# Substitutions in a nanobody against the β-sheet face of CyaY

The nanobody covers one face of the β-sheet of CyaY, an iron-sulfur cluster assembly protein from Neisseriales, along with the neighboring loops. An exposed tryptophan and several small nonpolar residues lie on these strands, with charged and polar side chains around them.

Target sequence: MTESEFLNLTDGIFSRIEAAIDDAGTDADYLTNGNVLEIEFDNGSKIVVNRHTANQELWIAAKSGGYHFARSGEQWIAARDGAEFFSTLSAAIRDASGEDFQLEA

Starting nanobody: QWQLVESGGGLVQAGGSLRLSCTASGFTVSDAEFGWYRQTAGNEREWVAFIVVGDIKVDADSVEGRFTISRDNAKNTVYLQMNSLKPEDTAVYYCAAYPSDRSRGRYEEYWGQGTPVTVSS

In silico complex, binder last:
Amino acid sequence: MTESEFLNLTDGIFSRIEAAIDDAGTDADYLTNGNVLEIEFDNGSKIVVNRHTANQELWIAAKSGGYHFARSGEQWIAARDGAEFFSTLSAAIRDASGEDFQLEA
Amino acid sequence: QWQLVESGGGLVQAGGSLRLSCTASGFTVSDAEFGWYRQTAGNEREWVAFIVVGDIKVDADSVEGRFTISRDNAKNTVYLQMNSLKPEDTAVYYCAAYPSDRSRGRYEEYWGQGTPVTVSS
């Protein structure tokens, strides 16, 4: 995948995450700064989503730790345990907010 | 072989400052995300600061803006500057790195040994 293709694809992913937070009415704010999407919850907890342009990966930092996700077919899969990016992020948001939340893959 | 070594912990009075260091070997600190975590007895490890590739920094609300993560590529070292320390900051502090090496297929997390910090009242 080219760098341009990666940036276009992940711009779409960031937009989908932002839209899902807005649509669900989740008590969280978000801020995108370059390659980083920061999600801050009313209770002060934070989730960080970062894109690695050089490695063409997504990264999530949550209370439980940091996770890298590589493109595999049409999915983003963690090499460590095979977890899927959207499922992982949805679970992190539910844990941080205490509210139901689900991103569609 | 990839390693992290923390240093700079110790005993400090409330209101004081410490700078923790985390020196990496086997990989370049600019190519990885880094986090500082802390753990008190009987509790889960909590993150306190992250620095991502591209130098964006995020700190936990619990540290109330008093801690700053940074990196020095020339020294291959990541720092945690801790100011206005409180007794509640007493913990073992750990550095963690999240390098990605696609050529070797390694997506592991690495932890230092921990450096104890005690803040006396």

All structures here are predictions, and every outcome is computed from the modelled interface rather than measured. Residues are numbered sequentially along each chain, not by an antibody scheme. Each step is made on the best design so far, called the baseline, and compared with it.

## 1. I56Y

The binder's Ile56, in CDR2, rests against target Asn33 and Val36. With tyrosine here the design ranks better and becomes the baseline.

Tyr56 keeps the Val36 contact and reaches target Glu38, packing against it and forming a hydrogen bond. Tyrosine probably suits this spot because it offers a ring to the valine and a hydroxyl to the carboxylate. Meanwhile, binder Glu33 moves a hydrogen bond from target His52 to His68.

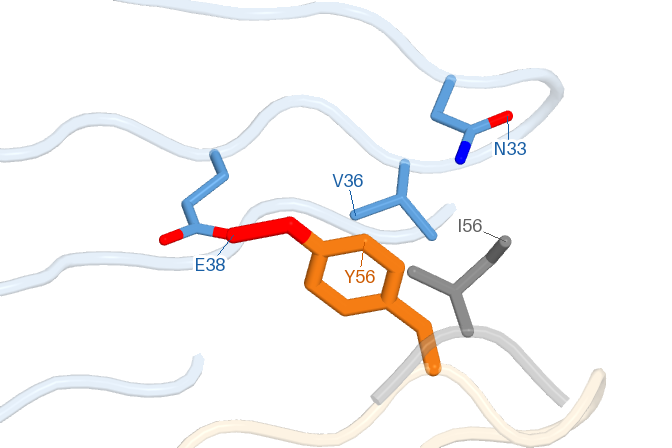
I56Y beside target Asn33, Val36 and Glu38, with the old side chain gray, the new one orange and target residues blue. Here and below, any dashes link polar atoms that lie close in one sampled model; the text follows the consensus of the predictions, so the two can differ.

## 2. Y56M

Methionine replaces the tyrosine that spans target Val36 and Glu38. Predicted affinity falls, so Tyr56 stays.

Met56 touches only Val36. Binder Tyr107 gains a hydrogen bond to target Glu57, but this apparently does not make up for losing the ring and its link to Glu38.

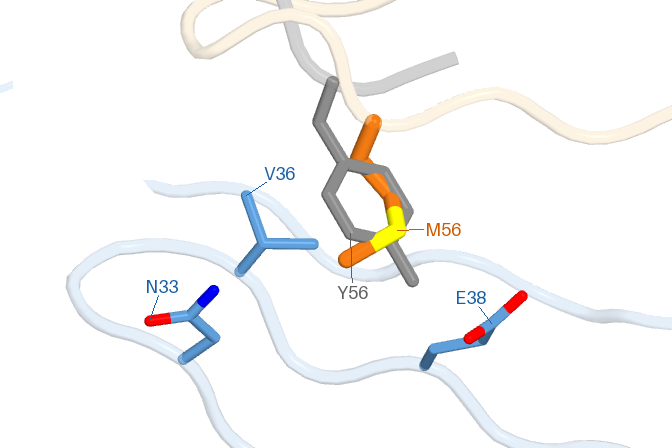
Y56M with target Asn33, Val36 and Glu38.

## 3. F50I

In the baseline, Phe50 of the binder's CDR2 leans on target Ala61. The isoleucine variant is expected to be a stronger binder and is carried forward.

Ile50 meets target Val48 and Trp59. The binder's framework also engages: Tyr37 touches target Ser64, Glu46 touches target Lys63, and Trp47 forms a backbone-to-backbone hydrogen bond with that lysine. The salt bridge from binder Asp59 to target Lys46 is lost. A smaller, branched side chain may let the two surfaces settle together more closely.

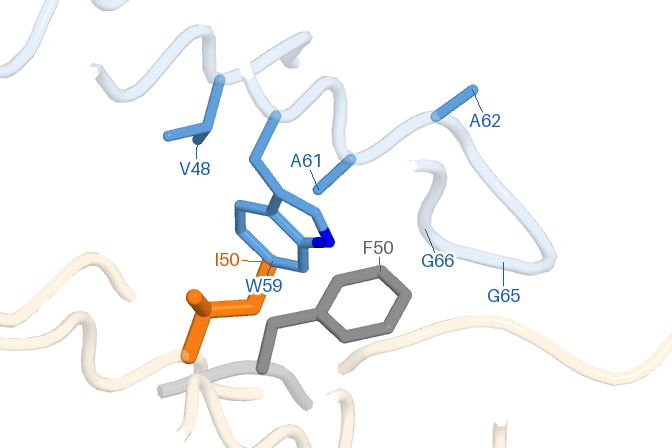
F50I among target Val48, Trp59, Ala61, Ala62, Gly65 and Gly66.

## 4. V58N

Binder Val58, in CDR2, lies against target Glu38 and Val48. With asparagine, computed binding goes down sharply, and valine is kept.

Asn58 hydrogen-bonds to target Glu38 and Lys46 but gives up the valine's packing, and binder Ile50 loses touch with target Trp59. The new bonds probably do little more than replace bonds to water, leaving the lost nonpolar contact uncompensated.

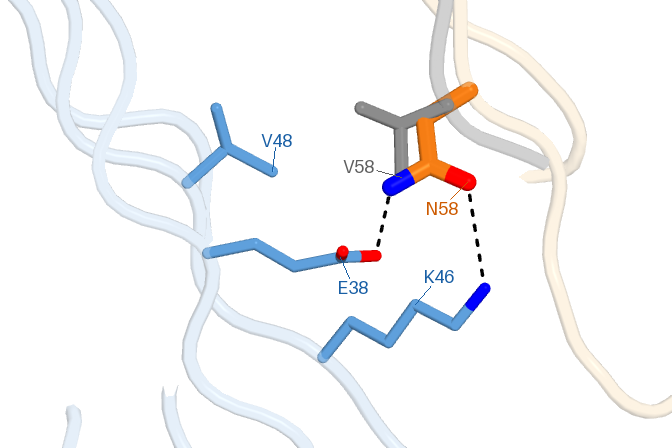
V58N with target Glu38, Lys46 and Val48.

## 5. Y107S

Tyr107 in the binder's CDR3 only grazes target His68, Ala79 and Arg80. Shortening it to serine leaves the ranking about the same, and the baseline stands.

Ser107 has no lasting target contact. Binder Ser100 picks up contacts with target His52 and Asn55, while binder Arg102 stops packing on Asn55. The ring seems to contribute little in this baseline.

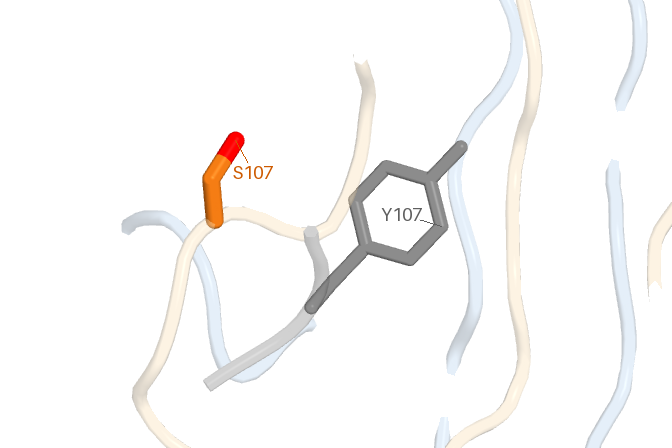
Y107S, with the old binder laid onto the new pose and no target residue near enough to draw.

## 6. R106W

Next door, binder Arg106 has no consistent partner on the target. Predicted affinity is essentially unchanged with tryptophan, which is not adopted.

Trp106 finds no steady partner either, although binder Ser100 now touches target His68. Extra aromatic surface presumably offers little unless it settles against something.

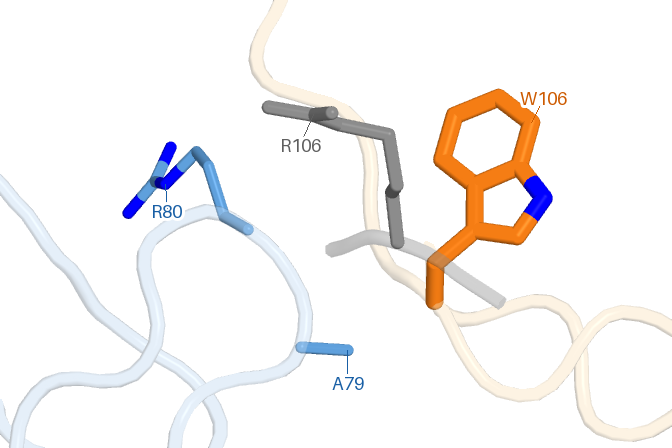
R106W near target Ala79 and Arg80.

## 7. I50A

Alanine replaces binder Ile50, which sits on target Val48 and Trp59. The variant ranks far worse, so isoleucine remains.

The complex cannot be modelled with confidence, which leaves no contacts to interpret. One plausible reading of the three residues tried here is a preference for intermediate size, with phenylalanine too bulky for the best fit and alanine too small to fill the space.

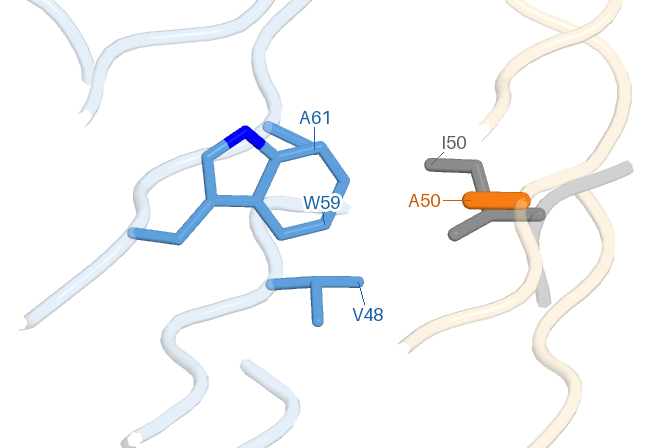
I50A with target Val48, Trp59 and Ala61.

## 8. G105Y

Gly105, in the binder's CDR3, makes no stable contact with CyaY. Computed binding holds about level with tyrosine, and the baseline keeps glycine.

Tyr105 does not engage the target either, which probably explains the result. Nearby, binder Ser100 gains contact with target His68, and binder Arg102 loses its packing against target Asn55.

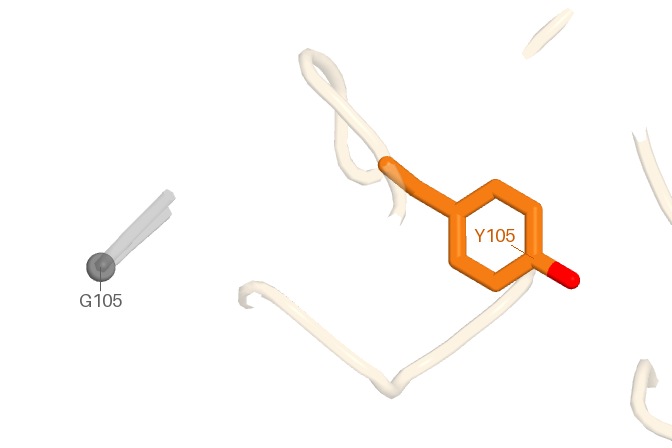
G105Y, with the old binder overlaid on the new pose and no target residue within drawing range.

## 9. D59E

Binder Asp59, in CDR2, hydrogen-bonds through its backbone to target Lys46. The glutamate version ranks about the same and is set aside.

The bond persists, as one would expect for a contact made by the main chain. A salt bridge also appears between binder Glu64 and target Lys46, without a clear benefit.

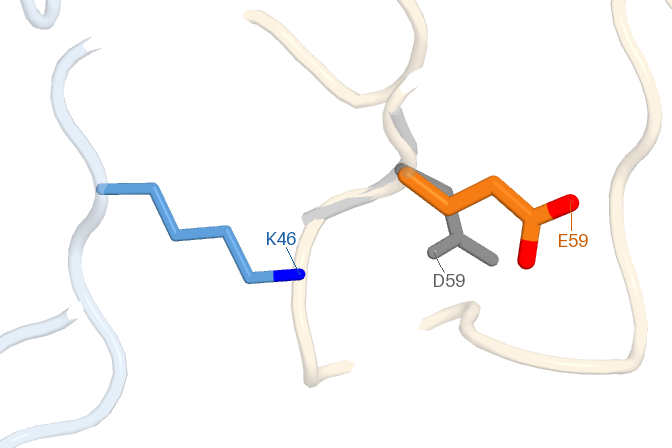
D59E next to target Lys46.

## 10. Y98W+R102D

Two CDR3 residues change together. Binder Tyr98 lies over target Trp59, Gly65 and Gly66, while binder Arg102 packs against target Asn55 and bonds to its backbone. Predicted affinity hardly moves, and the pair is not kept.

Trp98 covers the same residues and adds a hydrogen bond to the Gly66 backbone. Asp102 loses hold of the target, and framework contacts with target Ala62, Lys63 and Ser64 thin out. A gain may be cancelling a loss, but this step cannot separate the two substitutions.

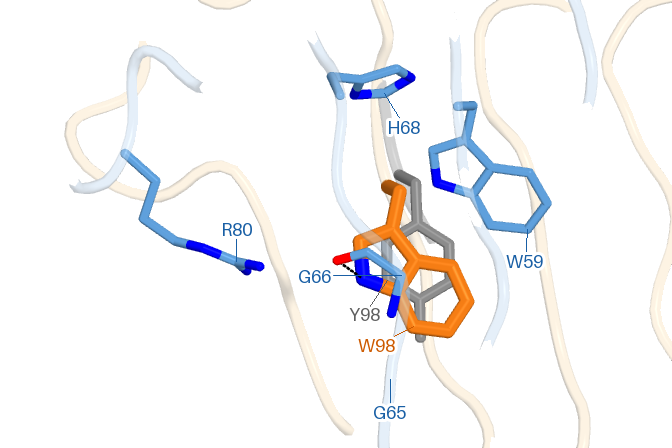
Y98W with target Trp59, Gly65, Gly66, His68 and Arg80.

## 11. V58K

Lysine takes the place of binder Val58, which contacts target Glu38 and Val48. This is expected to be a much weaker binder, so Val58 stays.

Lys58 forms a salt bridge with Glu38 and lies against target Lys46, but no longer touches Val48. Binder Asp59 loses its backbone bond to Lys46, although binder Asp61 gains a salt bridge there. As with asparagine, polar contacts seem a poor exchange for a compact nonpolar fit.

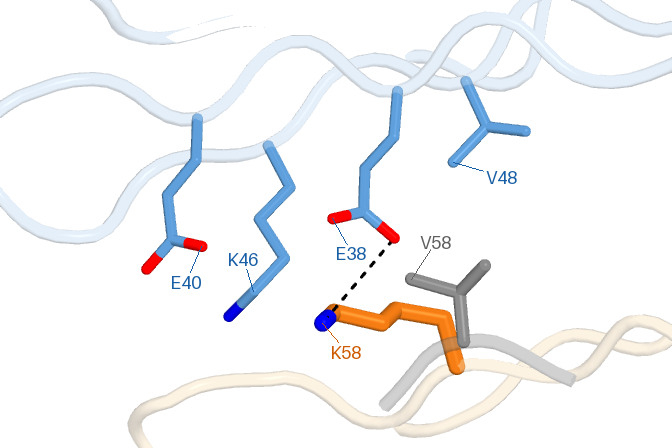
V58K among target Glu38, Glu40, Lys46 and Val48.

## 12. Y98W+S100Y

In the binder's CDR3, Tyr98 covers target Trp59, Gly65 and Gly66, and Ser100 hydrogen-bonds to target Asn55 and Glu57. With both replaced, computed binding goes up, and this becomes the baseline.

Trp98 packs against target Trp59, Gly66 and His68 and bonds to the Gly66 backbone. Tyr100 trades the serine's hydrogen bonds for packing on Asn55. Binder Glu33 regains target His52, and binder Arg106 reaches target Ala79. Broader aromatic coverage is a likely reason for the gain. The credit belongs to the pair, since neither substitution is made alone.

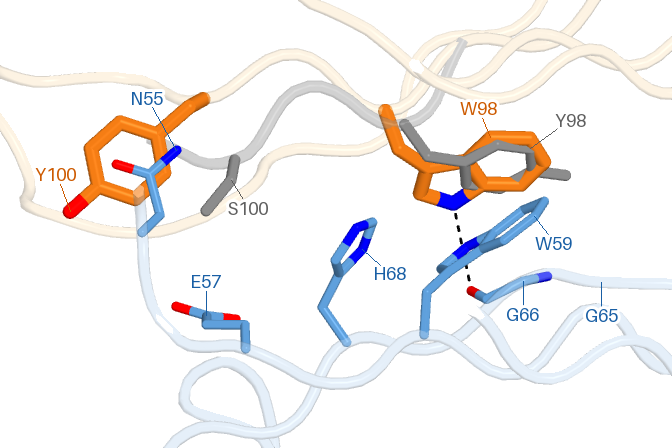
Y98W+S100Y with target Asn55, Glu57, Trp59, Gly65, Gly66 and His68.

## 13. Y100R

Binder Tyr100, resting on target Asn55, becomes arginine. The design ranks worse, and tyrosine is retained.

Arg100 still touches Asn55 and adds a salt bridge to target Glu57, while binder Glu33 loses its hydrogen bond to target Asn50. That loss, or the cost of ordering a long flexible side chain, may outweigh the new charge pair.

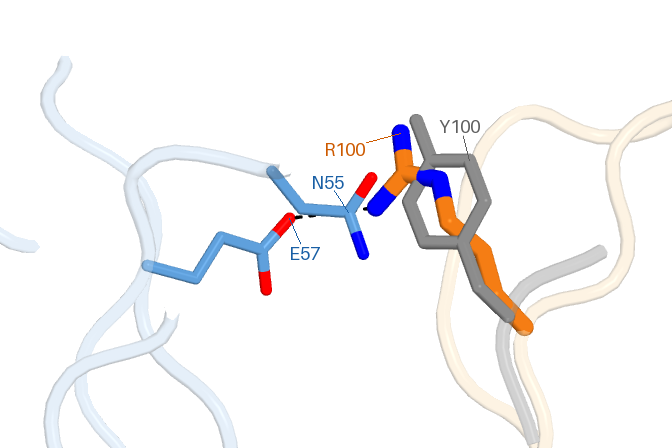
Y100R beside target Asn55 and Glu57.

## 14. V58I

Isoleucine adds one carbon to binder Val58 where it meets target Glu38 and Val48. Predicted affinity stays about level, so the baseline keeps valine.

Ile58 touches the same two residues. Set beside asparagine and lysine, this suggests that the position needs a branched nonpolar side chain and allows some latitude in size.

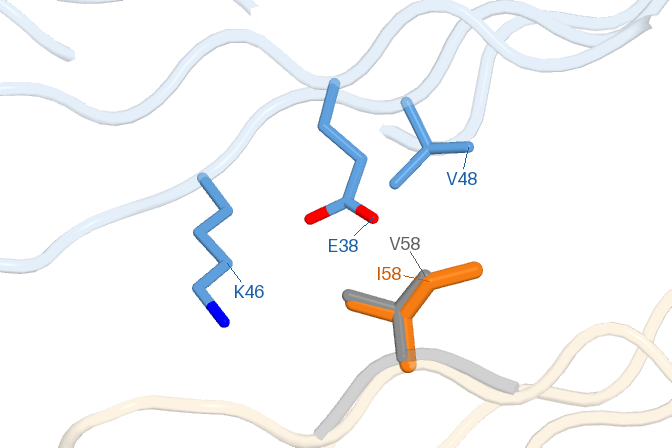
V58I with target Glu38, Lys46 and Val48.

## 15. D59L

Leucine removes the charge from binder Asp59, whose backbone bonds to target Lys46. Computed binding is much the same, and Asp59 remains.

The backbone bond survives again. Binder Glu64 pairs with Lys46, and binder Ile50 slips off target Val48. With aspartate, glutamate and leucine all comparable, the main chain is probably what matters here.

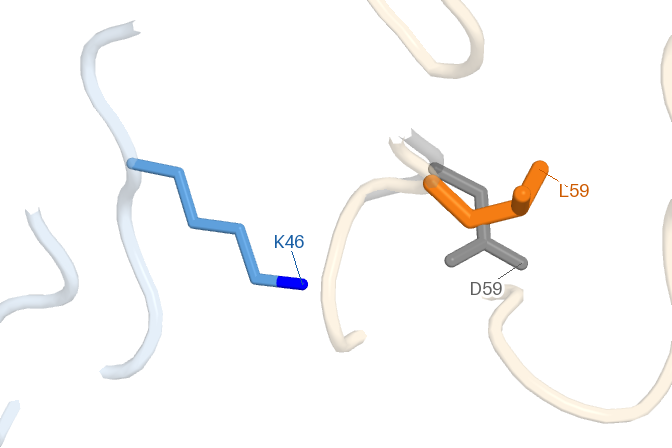
D59L next to target Lys46.

## 16. W98A

Binder Trp98 lies across target Trp59, Gly66 and His68 and bonds to the Gly66 backbone. Cutting it back to alanine makes predicted affinity fall steeply, so tryptophan stays.

Ala98 merely brushes His68, and a new contact from binder Tyr37 to target Gly65 does not compensate. Glycines leave the target's backbone exposed, and covering that flat patch appears to take a broad ring such as tyrosine or tryptophan.

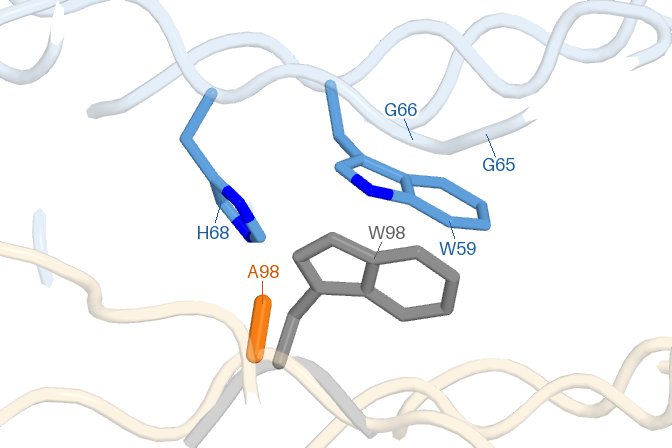
W98A with target Trp59, Gly65, Gly66 and His68.

## 17. E33F

Glu33, in the binder's CDR1, hydrogen-bonds to target Asn50, His52 and His68 and packs against His52 and Trp59. Phenylalanine here ranks far worse and is dropped.

Phe33 contacts target Trp59 and Ala61 but cannot replace the hydrogen bonds. Binder Trp47 also loses its bonds to the backbone of target Ala62 and Lys63. The ring probably leaves polar target groups without a partner and disturbs how the framework sits.

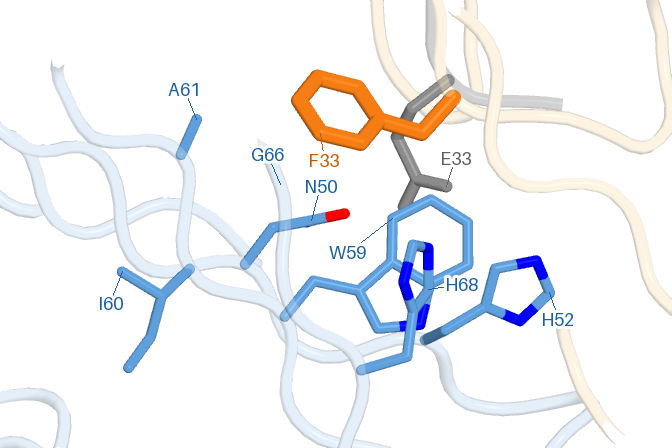
E33F among target Asn50, His52, Trp59, Ile60, Ala61, Gly66 and His68.

## 18. Y56S

In this baseline, binder Tyr56 touches target Asn33, Val36 and Glu38 and hydrogen-bonds to Glu38. The serine variant is expected to be a weaker binder, and Tyr56 is kept.

Ser56 scarcely reaches Val36, and binder Tyr100 loses its contact with target Asn55. A hydroxyl alone seems insufficient without the ring that covers the valine and carries that hydroxyl out to the glutamate.

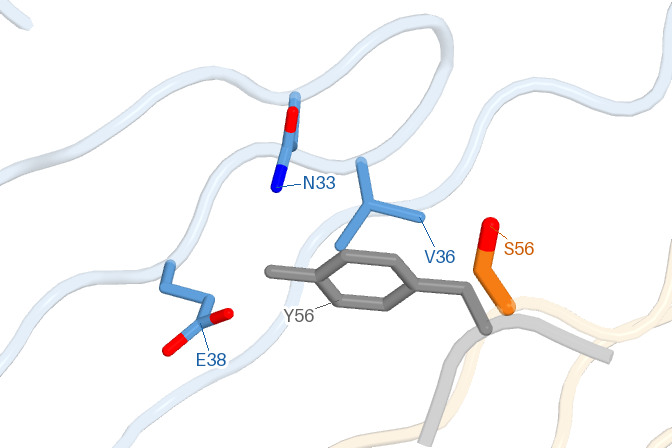
Y56S with target Asn33, Val36 and Glu38.

## The resulting design

The best design of the series is the one from step 12, carrying F50I+I56Y+Y98W+S100Y. It ranks far better than the start, and its interface is predicted with confidence.

Its sequence: QWQLVESGGGLVQAGGSLRLSCTASGFTVSDAEFGWYRQTAGNEREWVAIIVVGDYKVDADSVEGRFTISRDNAKNTVYLQMNSLKPEDTAVYYCAAWPYDRSRGRYEEYWGQGTPVTVSS

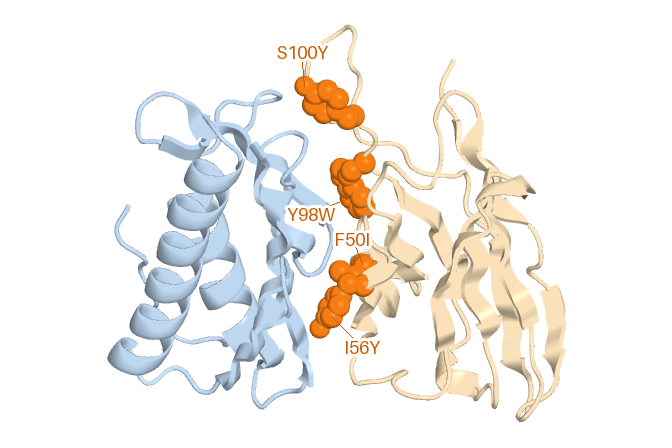
The whole final complex, with CyaY pale blue, the nanobody pale orange and the side chains that differ from the start as orange spheres.

## What this target wants from a binder

The predictions favor closely fitted nonpolar side chains over target Val48 and Trp59: isoleucine at binder position 50, and valine or isoleucine at 58. They also favor a large aromatic at binder position 98 to cover target Trp59 and Gly66. Beside this core, binder Glu33 supplies a polar partner for target Asn50, His52 and His68.

Toward the edges, the preferred residue at binder position 56 is tyrosine, which both covers target Val36 and bonds to target Glu38. Binder Tyr100 does well alongside Trp98 and outranks arginine. In the modelled framework, Trp47 holds the target's backbone at Ala62 and Lys63, though no substitution tests it. Binder positions 59, 105, 106 and 107 tolerate the changes tried. Tyr107 deserves caution, however, because in the best design it contacts target His52, Asn55, Glu57 and His68 and may no longer be dispensable.

The predictions disfavor alanine at binder position 50 or 98, asparagine or lysine at 58, phenylalanine at 33, and loss of the ring at 56. Across these models, a new salt bridge or hydrogen bond does not repay the loss of a side chain that already packs well.